Student: How does a binder grip a surface where exposed hydrophobic side chains and prolines lie among charged residues? The target is the chemotaxis protein CheW from Thermodesulfobacteriota, and the binder is an 84-residue minibinder.

Target: MSTASVLVVEVGGERFGLPSDRVNTVVGYEEPVPIPGRPKPFLGALNHHGELLPVVHLASVLGLKPRVDPLRSVVAVVDWEDGILGLLVERAQGLVTPLARARVAQVLGRWDGPFLDRTLEVEGARIHVLDLDALLRDLAERVR

Starting binder: QRLPRRERRSFYRRFFGWIDDHLEVFKEIVERLLDDADNLRDLYERFQEEARANDNPFAGMTFEQFKFWVEIIERYYGVPIRLQ

Tutor: It has to cover the greasy patches without stranding polar groups. All structures and binding outcomes here come from computer prediction, not measurement.

Student: The first step is F16Y, at a binder loop residue with no steady target contact. What's the likely effect?

Tutor: Likely no real change. Y16 reaches the target's F42 and P54, apparently to little benefit. F16 stays.

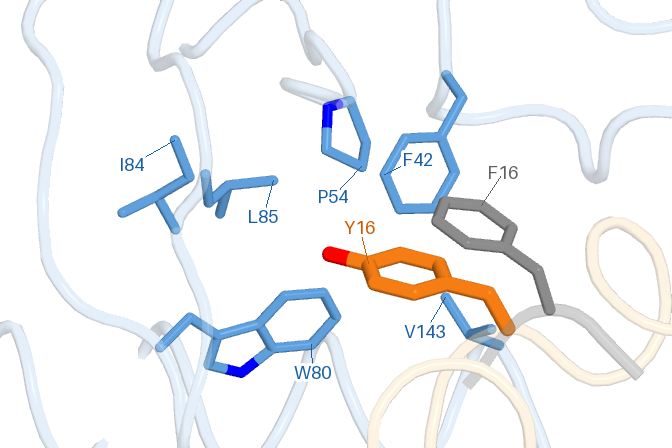
F16Y near the target's F42 and P54, with the old side chain gray, the new one orange and target residues blue. Dashes in these pictures mark polar contacts in a single prediction; the description keeps to bonds found in a majority of the models.

Student: In the binder's fourth helix, F68 rests on the target's V33, A45, L46, N47 and L52, while Y76 grazes G50 through L52. Would F68Y with Y76M improve our design?

Tutor: No, a predicted setback, with no reliable placement on the target. A hydroxyl may fit poorly in that largely nonpolar patch, but either change could be responsible.

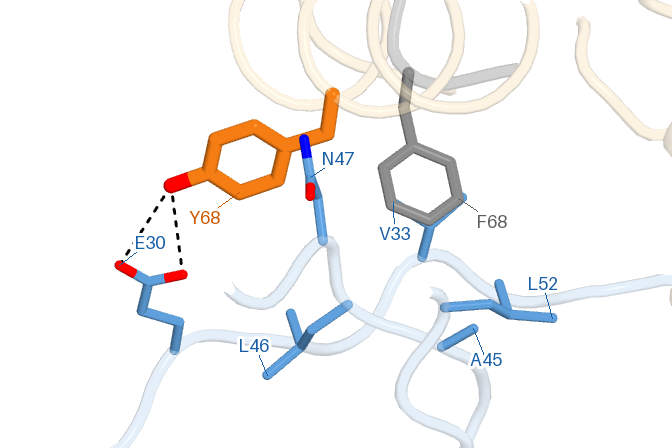
F68Y beside the target's V33, A45, L46, N47 and L52.

Student: F11, in the binder's first helix, lies against target residues W80 through G83. How does F11W with F68Y stack up against the best design so far?

Tutor: Behind it in the prediction, again without a dependable pose. F68Y is common to both losses, though tryptophan's bulk could also matter.

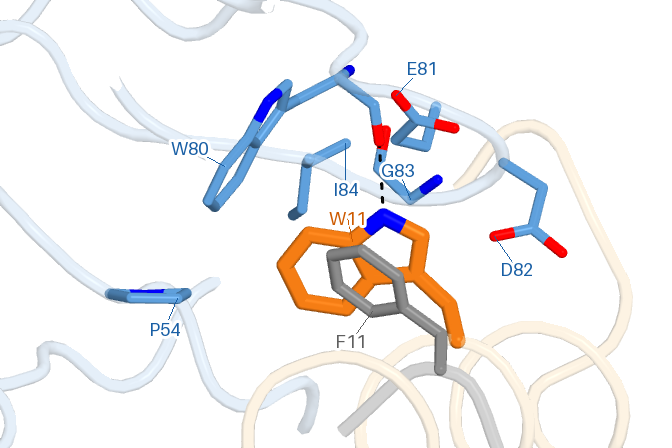
F11W beside the target's W80, E81, D82 and G83.

Student: The binder's R2, in a loop, only brushes the target's N24. Does R2V with F16Y make a better binder?

Tutor: No, predicted binding is no different. V2 has no lasting contact, Y16 grazes the target's L52, and the binder's Y76 settles against L52. R2 seems dispensable.

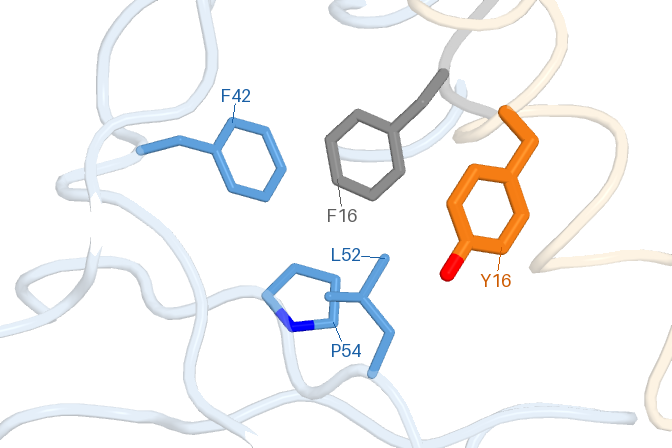
F16Y near the target's F42, L52 and P54.

Student: R8, in the binder's first helix, forms a salt bridge with the target's E51. What should we expect from R8H with F16Y?

Tutor: Likely no real change. H8 lets go of E51, Y16 skims L52 and P54, and the binder shifts, taking F11 off the target's G83. The bridge may be worth little because water competes for its charges.

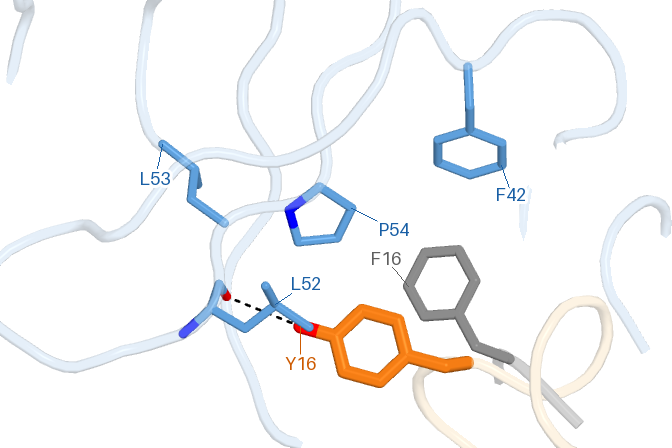
F16Y near the target's F42, L52 and P54.

Student: Would F11Y with F68Y, adding hydroxyls to the rings on the target's W80 loop region and A45 patch, be an improvement?

Tutor: No, the model predicts a setback and finds no convincing pose. Suspicion of F68Y grows, although it never appears alone.

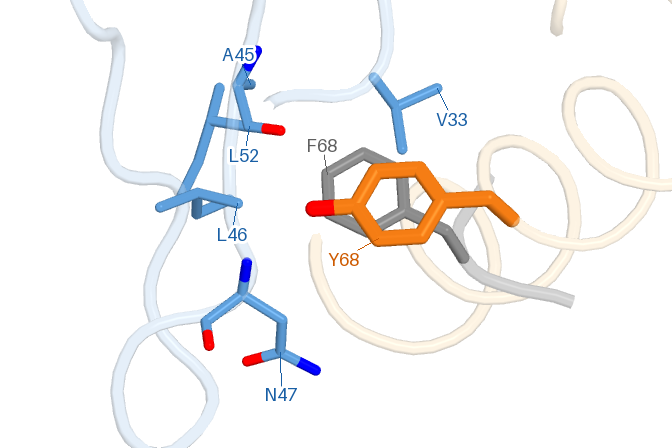
F68Y beside the target's V33, A45, N47 and L52.

Student: How does R8E with F11Y compare, changing the binder's contacts with E51 and with W80 through G83?

Tutor: Roughly level, as modelled. E8 has no steady partner, while Y11 touches D82 and G83 and hydrogen-bonds to L52's backbone. The binder moves, so its W69 leaves the target's I35 and its R75 loses a hydrogen bond to G50. Tolerance of Y11 here further implicates F68Y.

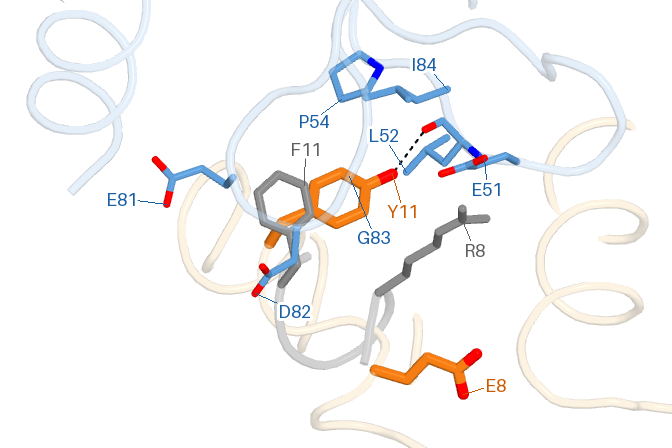
F11Y and R8E near the target's E51, L52, D82 and G83.

Student: I72, in the binder's fourth helix, leans on the target's L52. Does I72H make it a better binder?

Tutor: No, it's predicted to be no different. H72 still covers L52, suggesting this spot accepts some polarity. The starting design remains the best design so far.

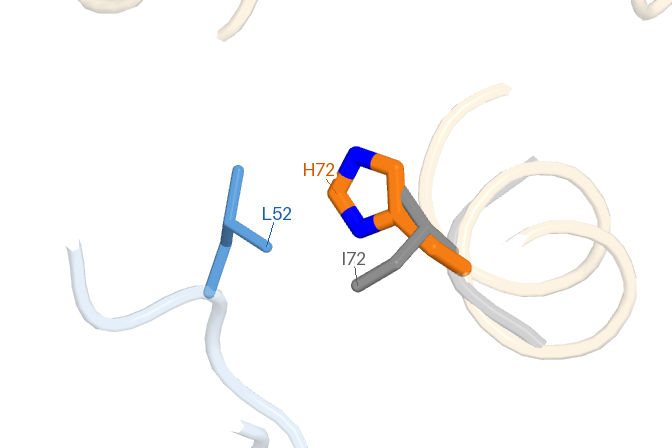
I72H beside the target's L52.

Student: In that same helix, Q65 touches the target's V33 and P34, and W69 touches V33 and I35. What's the likely effect of Q65I with W69L?

Tutor: Likely a large loss in binding, with no trustworthy pose. Leucine may cover too little of what tryptophan covers, but Q65I could contribute.

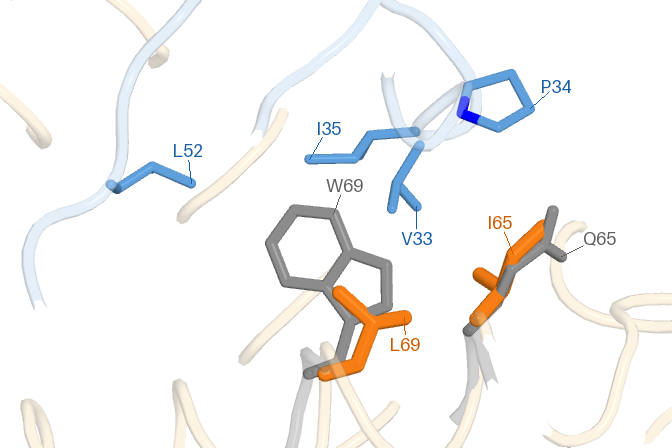
Q65I and W69L beside the target's V33, P34 and I35.

Student: W18, in the binder's second helix, sits on the target's I35, R38 and P39. Would W18F with Q65M improve things?

Tutor: No, a predicted setback, and the placement is uncertain. A smaller ring may span that loop less well, though the two changes can't be separated.

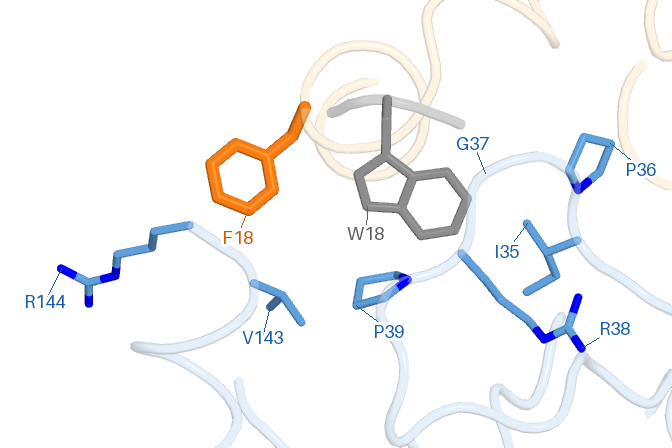
W18F, with the variant laid onto the earlier design's pose, near the target's I35, R38 and P39.

Student: How does W69T alone stack up, replacing the ring on V33 and I35?

Tutor: Far behind in predicted binding, with no credible pose. Small, polar threonine presumably can't cover those hydrophobic side chains.

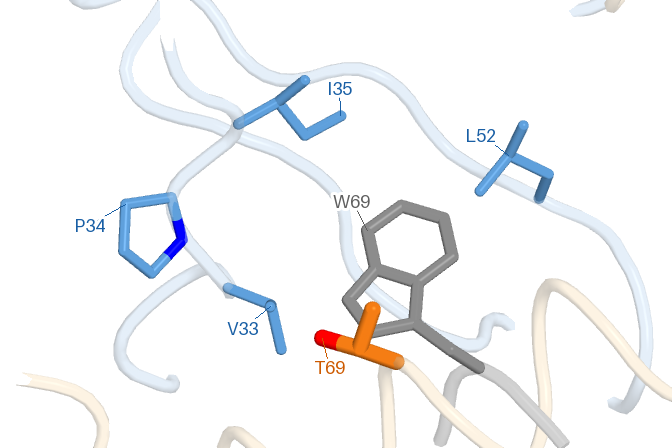
W69T beside the target's V33, I35 and L52.

Student: R75, in the binder's fourth helix, touches the target's G50 and hydrogen-bonds to its backbone. Does R75Q make a better binder?

Tutor: Yes, the prediction says it does. Q75 stays on G50 and hydrogen-bonds to N47 instead. Elsewhere, the binder's Y12, F15 and F16 gain contacts with the target's P54, E81 and W80, respectively. A shorter side chain may let the binder seat better. This becomes the best design so far.

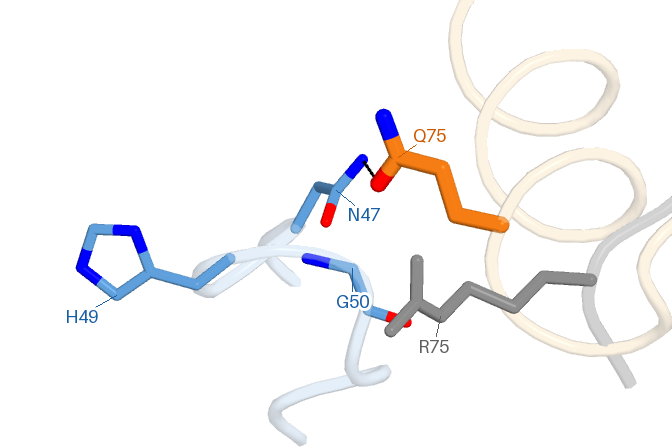
R75Q beside the target's N47, H49 and G50.

Student: W69 now touches the target's L52 as well as V33 and I35. What's the likely effect of W69L alone?

Tutor: Likely a loss in binding. L69 only grazes V33, and the binder's I72 and Q75 lose their contacts with N47. Y76 gains packing and a backbone hydrogen bond at L52, apparently too little to compensate. Being hydrophobic seems insufficient without tryptophan's breadth, so W69 stays.

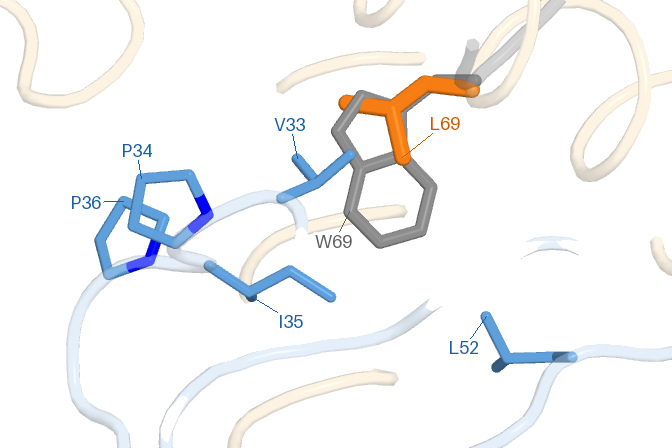
W69L beside the target's V33, I35 and L52.

Student: In this design, R2 forms a salt bridge with the target's E51, and F11 still lies on W80 through G83. Would R2E with F11T be an improvement?

Tutor: No, it's predicted to be a lateral move. The bridge goes, and T11 touches only D82. The contacts don't explain why so much can be shed. Neither change is kept.

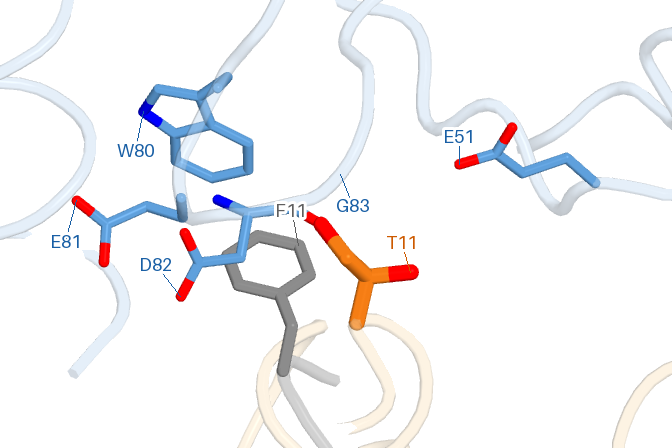
F11T beside the target's W80, E81, D82 and G83.

Student: How does R2E with F68L compare, altering that E51 partner and the ring on the A45 patch?

Tutor: It's modelled as far behind, with no reliable pose. Since R2E is tolerated in the previous step, F68L is the likelier cause. Leucine may not fill the space a flat ring does.

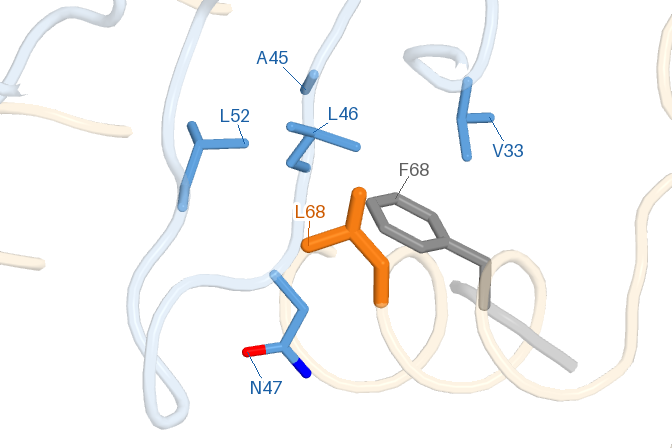
F68L beside the target's V33, A45, L46, N47 and L52.

Student: The binder's loop residue F58 rests on the target's P36, and Q75 touches G50 and hydrogen-bonds to N47. Does F58W with Q75D make a better binder?

Tutor: Yes, a much better one by prediction, and both changes are kept. W58 stays on P36, and D75 stays on G50 without the N47 hydrogen bond. The binder's F15 gains the target's W80, and F16 gains L85 and A140, while I19 leaves I35 and F68 leaves L52. A broader ring may suit the proline, or a shorter residue 75 may ease seating, but neither is tested alone.

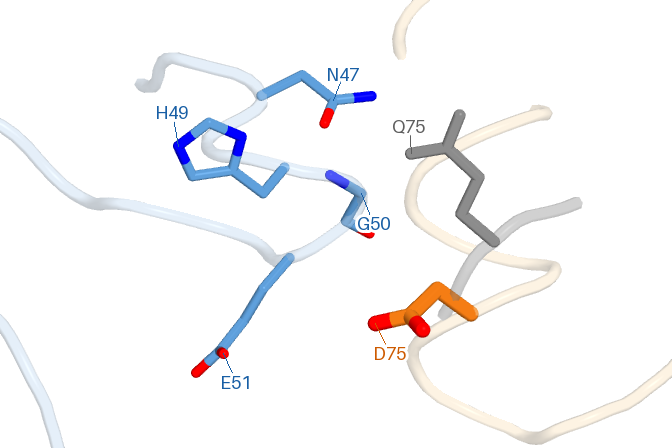
Q75D beside the target's N47, H49, G50 and E51.

Student: Which design is best overall?

Tutor: That one, which carries F58W and R75D relative to the start. It is predicted to bind far better, with a confidently modelled interface.

Final binder: QRLPRRERRSFYRRFFGWIDDHLEVFKEIVERLLDDADNLRDLYERFQEEARANDNPWAGMTFEQFKFWVEIIEDYYGVPIRLQ

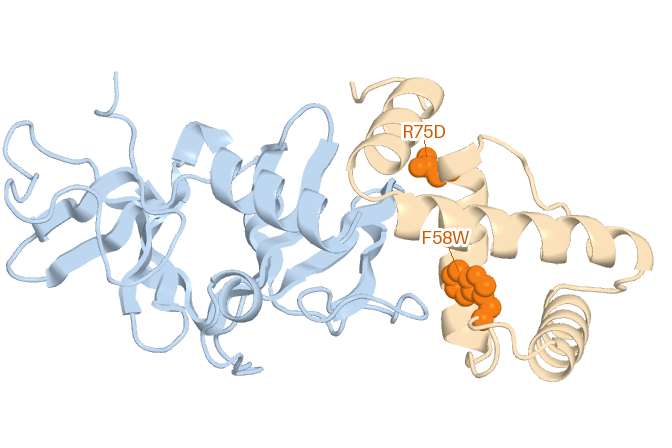
The whole final complex, with the target pale blue, the binder pale orange and side chains that differ from the start as orange spheres.

Student: So what does this target want from a binder?

Tutor: The predictions favor broad aromatic rings on its hydrophobic surface. The binder's W69, over V33, I35, A45 and L52, has the most direct support, followed by F68, over V33 and A45 through N47. In the final model, W18 covers I35, R38 and P39, while F15 and F16 cover the area around W80 and A140, and Y12 hydrogen-bonds to L52's backbone. Beside G50, the predictions favor a polar residue shorter than arginine at 75, and the best result pairs aspartate there with tryptophan at 58, on P36.

Binder positions 2, 8, 11 and 72 look more forgiving, and salt bridges to E51 seem optional. The predictions argue against shrinking W69 and, from paired changes only, against tyrosine or leucine at 68. With less certainty, they also caution against replacing W18 or Q65.